Interviewer: The target is a metallopeptidase domain-containing protein from an unclassified Okeania, possibly just one domain of it: MYDILSGYTWDDIGVTYGFNTNVPIEMREKFHKAADDITGKTRLTLTESPTPDIFIGFADTQGFLALAHYPGEFLISGDIFLSPELLQQPERYQDFVVIHEFGHALGLGHTDRQDSVMTDNLTGMGVEQMSTQLTPLDTWAIETSYRDIVG

The starting design is a 68-residue minibinder: GSEITKADLPGLLQQALRRVVPRPSRRERRRASDEDRRRAGEAVARELVRPSPSDLAALRAAGEKLVI

Predicted complex (target, then binder):
């Protein structure tokens, strides 16, 4: 349960994201939709920037569909790397992965609860059961993590 | 036990990050190119899976669960 609160956060509630040129428009639209959901449900504001906090790109992820780094001050802290294989997955699964990786890039860890976009427990879940928008647990986790962060 | 669980993949990424990507100076942080960030991301991913072939198989299985 408490793994979902990693302790890593940005130092501002205005967080920016942006894309490598190798990310096609349909994938960018999925990230925009996820960013709008997060912005609408939490105190965070996610906006696109050409010089982003969260850089999103396709890369060799060594067999994972996606990888994301926690917030921090390293060169690639907060960055999201996607396998091209992600594009071959069902659309709802792609949407789950997108918001899941945003969650990591904002400082959320995993939970085994299936009613969370941060679940690492897909046992018995079909694609149609995957969460593609923040759930109440996810919203609580972000609000708790950023409780003392100002704009 | 060297079984890798999916429960801490982001934490393992953080540890790999610290081993491979030094903290940049203020000047370096400001202007890394997109290609530099992509290249660093691939280096960290390789460091994550650097353990034995059995560890690599476990990491791939965990990654599929994470994104599935």
């Amino acid at each position: 349960m408490y793994d979902i609160l990693s302790g890593y956060t940005w130092d501002d509630i205005g967080v920016t994201y942006g894309f490598n040129t190798n990310v096609p428009i349909e994938m960018r639209e999925k990230f925009h939709k996820a960013a709008d959901d997060i912005t609408g449900k939490t105190r965070l504001t996610l906006t696109e920037s050409p010089t982003p906090d969260i850089f999103i790109g396709f890369a060799d992820t060594q067999g994972f569909l996606a990888l994301a780094h926690y917030p921090g001050e390293f060169l690639i802290s907060g960055d999201i790397f996607l396998s091209p294989e992600l594009l071959q997955q069902p659309e709802r699964y792609q949407d789950f992965v997108v918001i899941h990786e945003f969650g990591h890039a904002l400082g959320l860890g995993h939970t085994d609860r299936q009613d969370s976009v941060m679940t690492d427990n897909l046992t018995g879940m079909g694609v149609e059961q995957m969460s593609t928008q923040l759930t109440p647990l996810d919203t609580w986790a972000i609000e708790t993590s950023y409780r003392d962060i100002v704009g | 036990g060297s079984e890798i669980t999916k429960a801490d993949l982001p934490g393992l990424l953080q540890q790999a990050l610290r081993r491979v990507v030094p903290r940049p100076s203020r000047r370096e942080r400001r202007r890394a190119s997109d290609e530099d960030r992509r290249r660093a991301g691939e280096a960290v991913a390789r460091e994550l899976v650097r353990p034995s072939p059995s560890d690599l198989a476990a990491l791939r299985a965990a990654g599929e669960k994470l994104v599935i």

How does it sit?

Designer: Its first helix lies against target H69, Y70 and F74, its third runs from target F55 to F64, and its tail reaches target V97. All structures and binding outcomes here are computed, and none has been checked by experiment.

Interviewer: The first round is V67I, in the tail, where the valine touches target V97. What happens?

Designer: Predicted affinity is much higher. Isoleucine keeps target V97 and adds L65, F96 and H100, so its extra carbon plausibly fits this largely hydrophobic patch better. This becomes the working design.

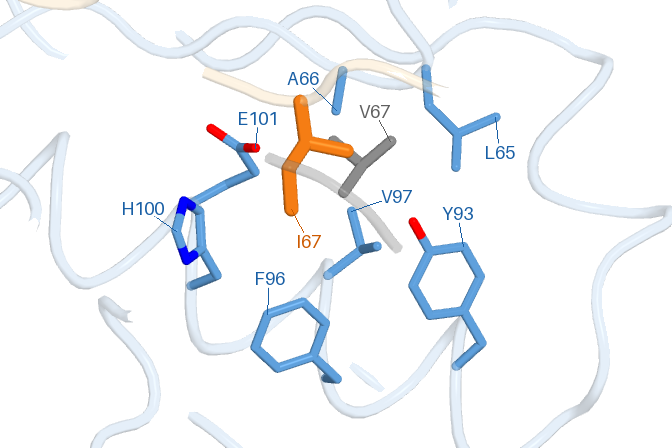
V67I beside target L65, F96, V97 and H100, with the old side chain gray, the new one orange and target residues blue. Only one of the repeated predictions is pictured each time, with dashes for its possible hydrogen bonds; a bond that most other predictions lack is treated as absent in the text.

Interviewer: Next is R18V/R37K. In the first helix, R18 hydrogen-bonds to target Y8 and touches F74. In the third, R37 meets target F55 and I76 and forms a salt bridge with D79.

Designer: The pair is predicted to be very damaging, leaving no reliable binding pose. Valine cannot make arginine's hydrogen bond, and lysine keeps the charge with fewer ways to donate one. Either could be responsible.

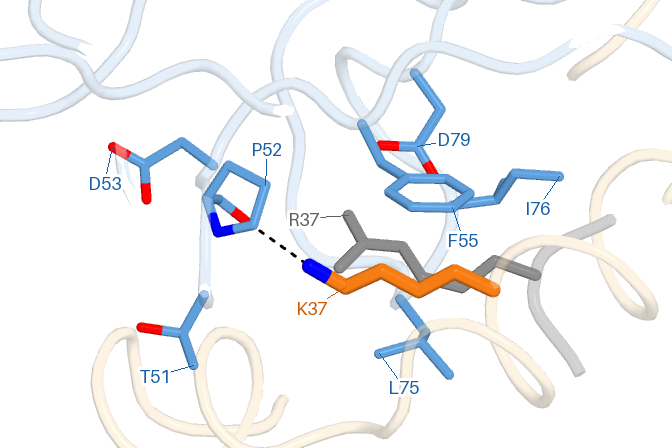
R37K with target D53, F55, I76 and D79.

Interviewer: What about R37E/A45L? That changes the same arginine, plus a third-helix alanine lying against target T61 and Q62.

Designer: It is predicted to bind far more weakly, again without a dependable placement. Glutamate would face the like charge of target D79, and leucine may crowd the alanine's spot. Both mutations are dropped.

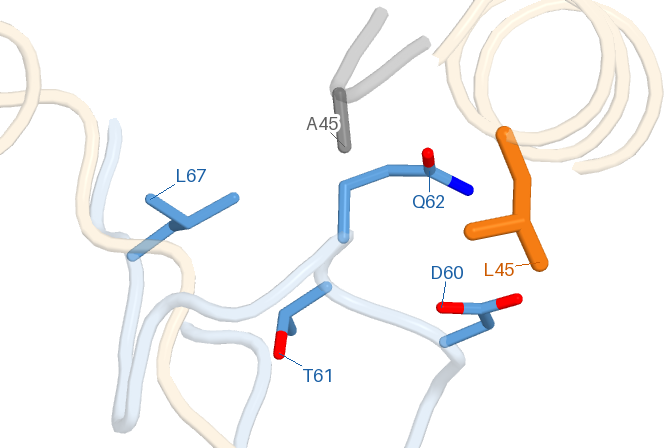
A45L laid onto the earlier pose, near target D60, T61 and Q62.

Interviewer: Then D34Q/I67A. D34, in the third helix, touches target F55, and I67 occupies the hydrophobic patch.

Designer: Predicted affinity is about unchanged. Q34 keeps target F55, adds N20 and hydrogen-bonds to the backbone of F19 and T21. A67 leaves the patch, touching target E101 and bonding to H100 through its backbone. These gains may offset the loss, so bulk at 67 cannot be the whole explanation for the first round. The working design keeps D34 and I67.

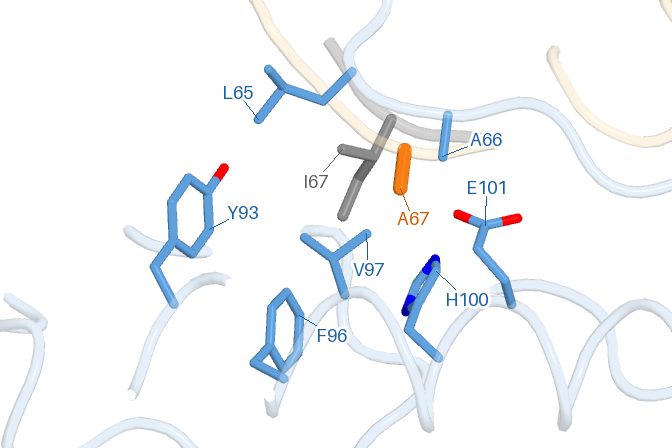
I67A among target L65, F96, V97, H100 and E101.

Interviewer: How does Q14S fare? That first-helix glutamine rests against target Y8.

Designer: It is predicted to be harmful. Serine makes no lasting target contact, probably because it is too short to reach the ring. Binder R29 also loses its salt bridge to target D79. Q14 stays.

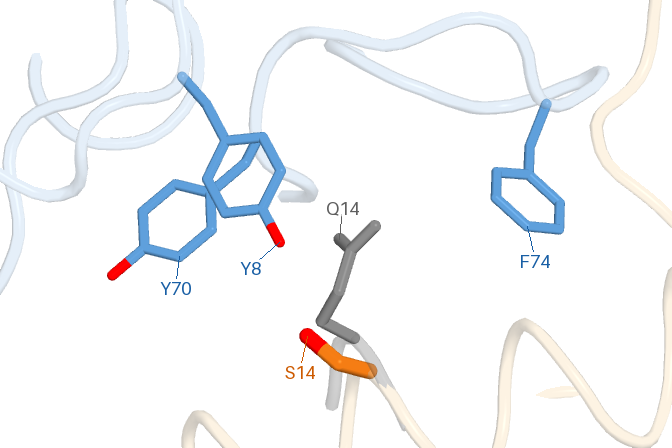
Q14S near target Y8, Y70 and F74.

Interviewer: One helical turn along comes L17Q, at a leucine touching target F74 and I76.

Designer: That is predicted to be tolerated. Glutamine keeps both neighbors and hydrogen-bonds to target H69, so a polar group of similar reach seems to serve here. With no clear gain, the leucine remains.

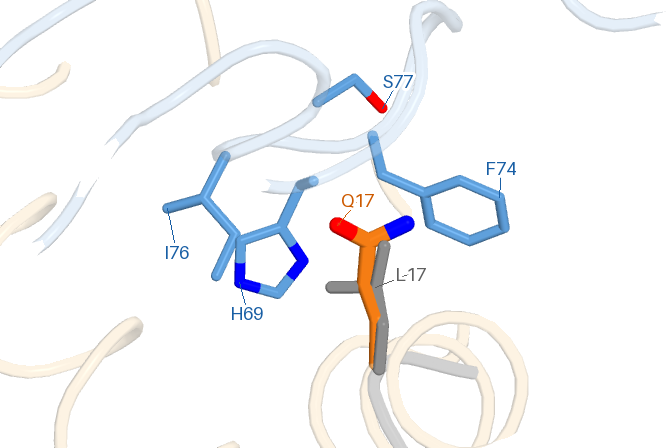
L17Q with target H69, F74 and I76.

Interviewer: Now P24R/R29V. Loop residue P24 touches target E73 and F74. R29, in the second helix, lies along target E73 to L75, hydrogen-bonds to nearby backbone and pairs with D79.

Designer: Predicted affinity hardly moves. R24 only grazes target E73 and L75, and V29 retains just L75. The polar network of R29 appears dispensable, but neither mutation is kept.

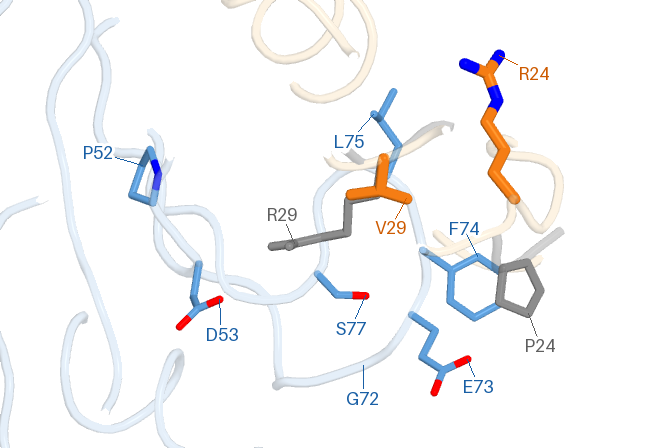
P24R and R29V around target D53, E73, F74 and L75.

Interviewer: And P10H, where the first-helix proline meets target Y70, H104 and H110?

Designer: It is predicted to be harmless. Histidine keeps target Y70 and H104 and bonds to the backbone of A68, while binder K6, A7 and R18 lose hydrogen bonds. The trade may simply be even, and proline stays.

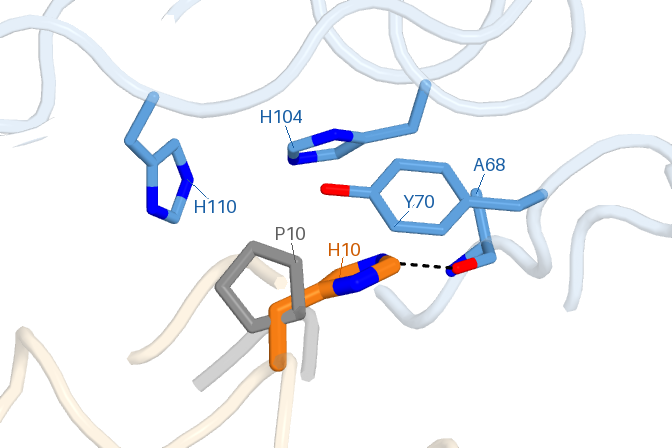
P10H with target A68, Y70, H104 and H110.

Interviewer: Next, E42Q/I68T. E42, in the third helix, touches target A59 and D60 and bonds to the D60 backbone. I68, the last residue, meets target F64 and L67 and pairs backbones with A66.

Designer: Predicted affinity is far lower, and no trustworthy pose emerges. Threonine offers less hydrophobic surface, which could loosen the tail, but the lost charge at 42 may matter too.

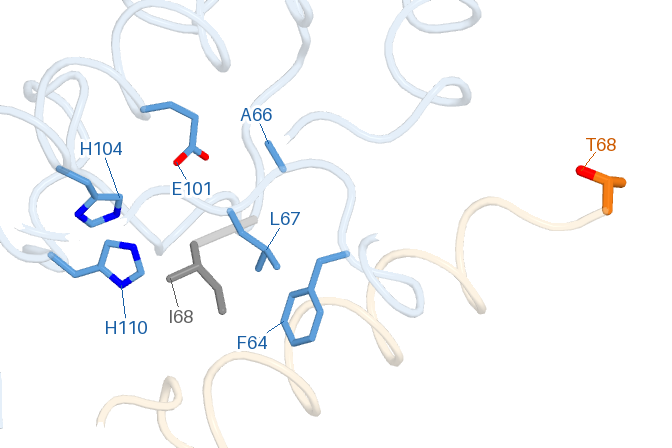
I68T laid onto the earlier pose, near target F64, A66 and L67.

Interviewer: What does K65E/I68Q do? It changes that isoleucine and the tail's K65, which touches target L65.

Designer: This is predicted to be strongly harmful. E65 only brushes target D120 and L122, and the backbone of Q68 bonds to target Y93 instead. Binder L66 loses its backbone pairing and I67 loses target H100. The tail seems dislodged, though either mutation could cause that.

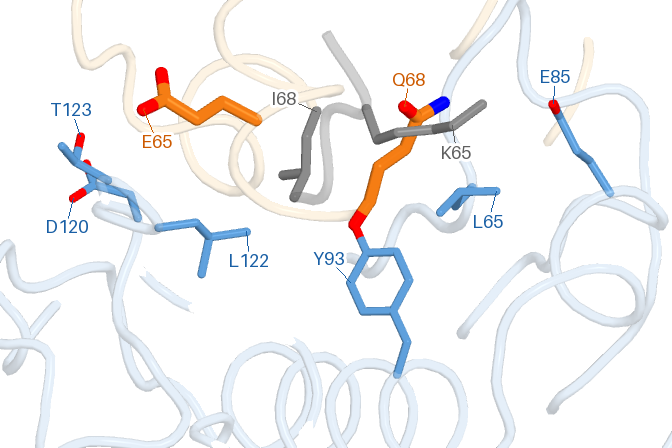
K65E and I68Q near target L65, Y93, D120 and L122, with the old binder laid onto the new pose.

Interviewer: Then E3T/P24A. E3, near the N-terminus, has no consistent target contact, and P24 sits against target E73 and F74.

Designer: The pair is predicted to bind more tightly and joins the working design. T3 still makes no lasting contact. A24 touches target L75 and pairs backbones with E73, while binder Q14 gains a hydrogen bond to target Y8. Replacing proline frees a backbone NH, which may help. Arginine at 24 showed no gain alongside R29V, however, and T3 may contribute.

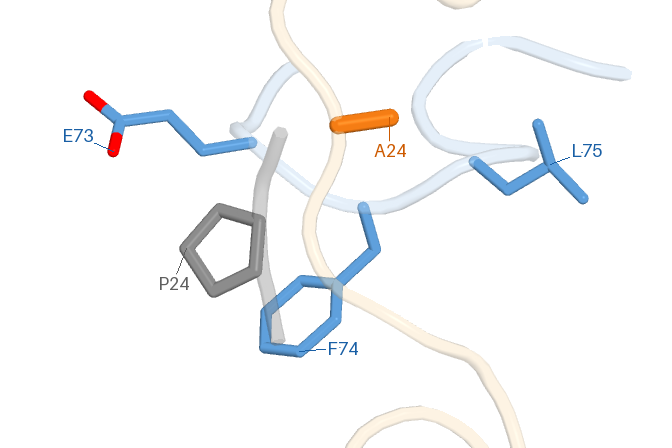
P24A beside target E73, F74 and L75.

Interviewer: How about L56I/K65P? L56, in the fourth helix, touches target F64. K65 now hydrogen-bonds to target Q89 and lies against Y93.

Designer: It is predicted to be advantageous, so both mutations carry forward. I56 keeps target F64, while P65 only skims target Y93 and L122. The contacts don't explain the gain. Proline might stiffen the tail, but its effect isn't isolated.

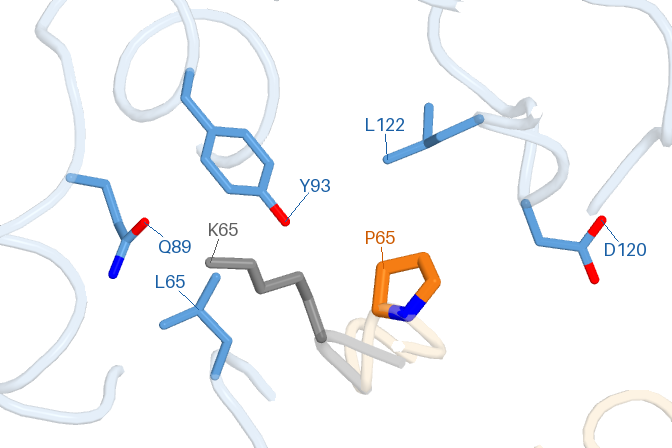
K65P near target L65, Q89, Y93 and L122.

Interviewer: In the first helix, K6R/L13E replaces a lysine bonded to the backbone of target D120 and a leucine touching target H69.

Designer: Predicted affinity is lower. R6 finds no stable contact. E13 hydrogen-bonds to target H69, but binder Q14 loses target Y8 and Y70. Burying a charge may be costly, or the helix may shift, and the pair is dropped.

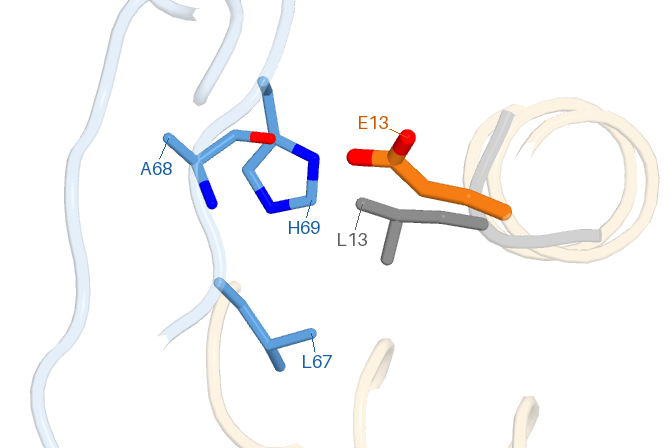
L13E with target L67, A68 and H69.

Interviewer: And L13Q/R29K? Besides that leucine, it changes R29, now bonded to the backbone of target G72 and touching F74 and L75.

Designer: This one is predicted to be neutral, so the working design stands. Q13 keeps target H69 and bonds to the A68 backbone. K29 keeps target F74 and L75, switching its backbone bonds to D53 and S77. Position 13 seems to accept an uncharged polar group.

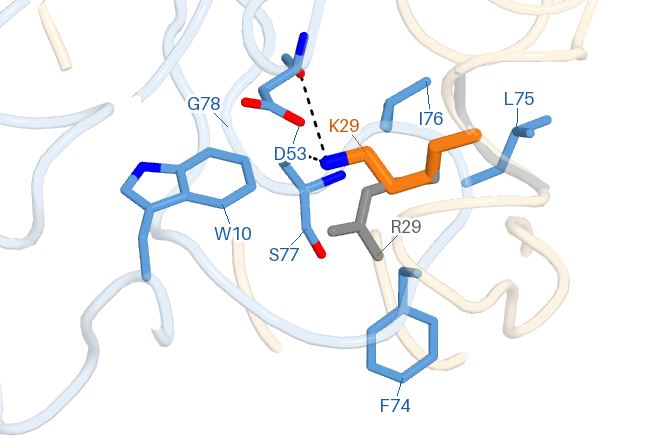
R29K with target D53, F74, L75 and S77.

Interviewer: What of R26K? This second-helix arginine forms salt bridges with target D11 and D53 and bonds to the G14 backbone.

Designer: Predicted affinity stays about level, although lysine makes only glancing contact with those aspartates. Perhaps the bridges add little because water competes for them, or a nearby positive charge suffices. R26 remains.

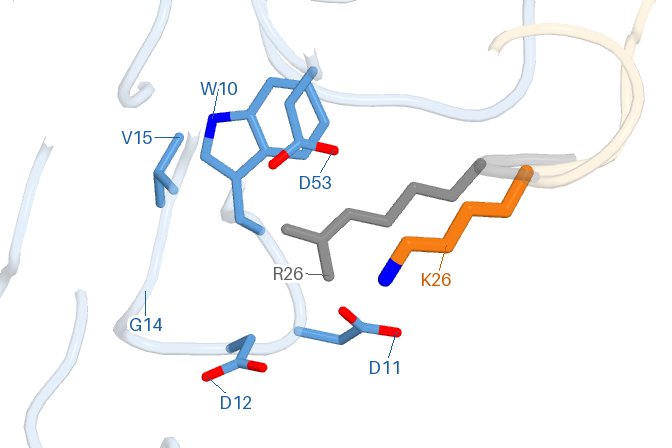
R26K near target D11, G14 and D53.

Interviewer: Now R29A, at the arginine meeting target G72, F74 and L75.

Designer: It is predicted to be tolerated, without improving the working design. Alanine keeps only target L75, which binder A32 also reaches. Together with the valine and lysine variants, this suggests 29 needs neither length nor charge.

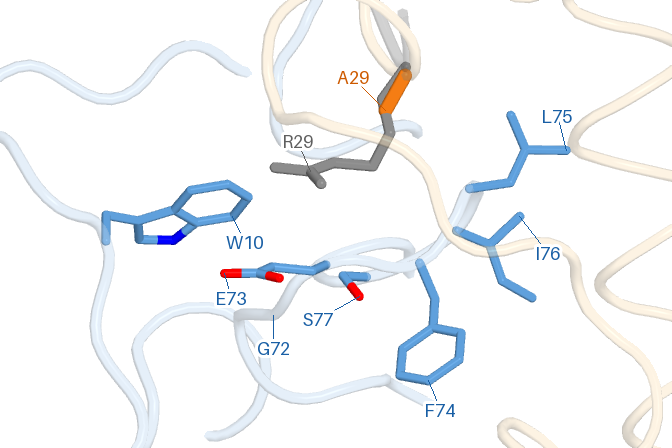
R29A with target G72, F74 and L75.

Interviewer: Then D34N/I68T. D34 touches target F55. I68 now meets target F64, L67 and H110 and pairs backbones with A66 and A68.

Designer: The design is predicted to bind more weakly. N34 keeps target F55. T68 gains hydrogen bonds to target E101, H104 and H110 but loses F64. Polar bonds may not repay that hydrophobic contact, though N34 could share the blame. Neither is kept.

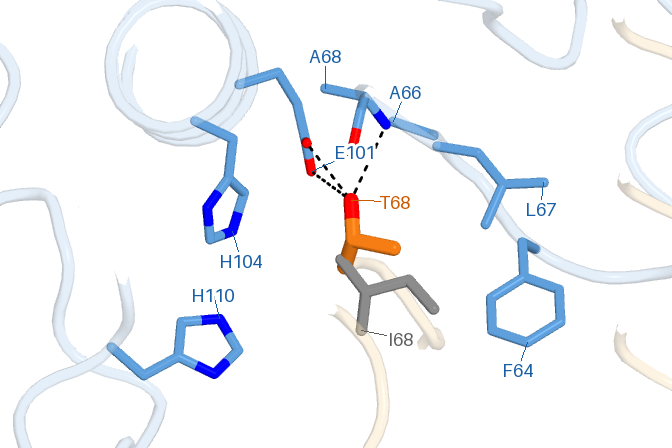
I68T among target F64, L67, E101, H104 and H110.

Interviewer: And R37E/A40L, in the third helix? R37 touches target F55, pairs with D79 and bonds to the backbone of P52 and D53. A40 sits against target I76.

Designer: It is predicted to be severely damaging, with no credible pose. Glutamate would put negative charge among the target's aspartates, and leucine may be too large beside target I76. Either could displace the helix.

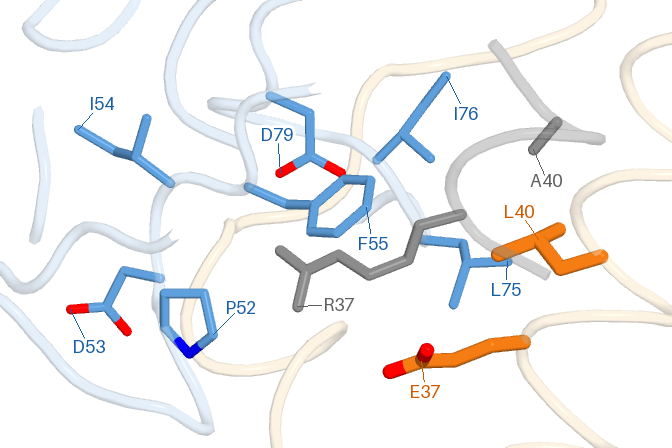
R37E and A40L laid onto the earlier pose, near target D53, F55, I76 and D79.

Interviewer: Which design comes out best overall?

Designer: The one carrying E3T/P24A/L56I/K65P/V67I, with a confidently modelled interface and a predicted affinity far above that of the start: GSTITKADLPGLLQQALRRVVPRASRRERRRASDEDRRRAGEAVARELVRPSPSDIAALRAAGEPLII

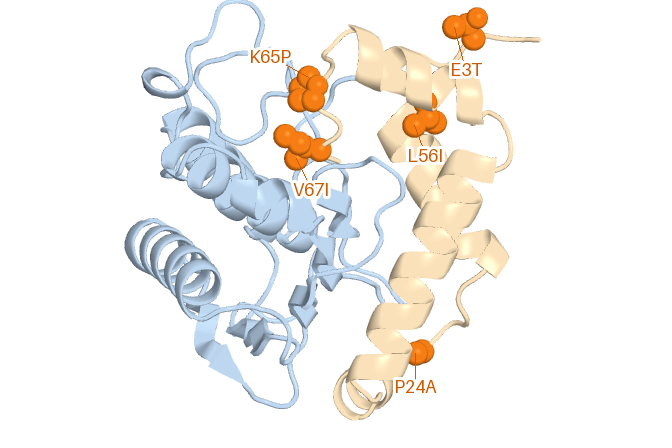
The final complex, with the target pale blue, the binder pale orange and side chains that differ from the start as orange spheres.

Interviewer: So what does this target want from a binder?

Designer: The predictions favor a hydrophobic tail whose backbone pairs with target L65, A66 and A68. Isoleucine beats valine at binder 67, against target V97 and H100, though alanine is tolerated alongside D34Q. Isoleucine is also favored at 68, against target F64 and L67.

They also favor Q14 reaching target Y8, and R37 facing target D79. Every variant replacing R37 or I68 is predicted to bind more weakly, although each carries a second mutation. A24 with T3, and P65 with I56, are predicted to be helpful as pairs. Positions 10, 17 and especially 29 have some freedom, and 26 accepts lysine.

The predictions argue against serine at 14, lysine or glutamate at 37 and polar residues at 68. Less certainly, they discourage glutamate at 13 or 65 and bulk in place of A40 or A45. Extra hydrogen bonds alone do not reliably raise predicted affinity on this surface.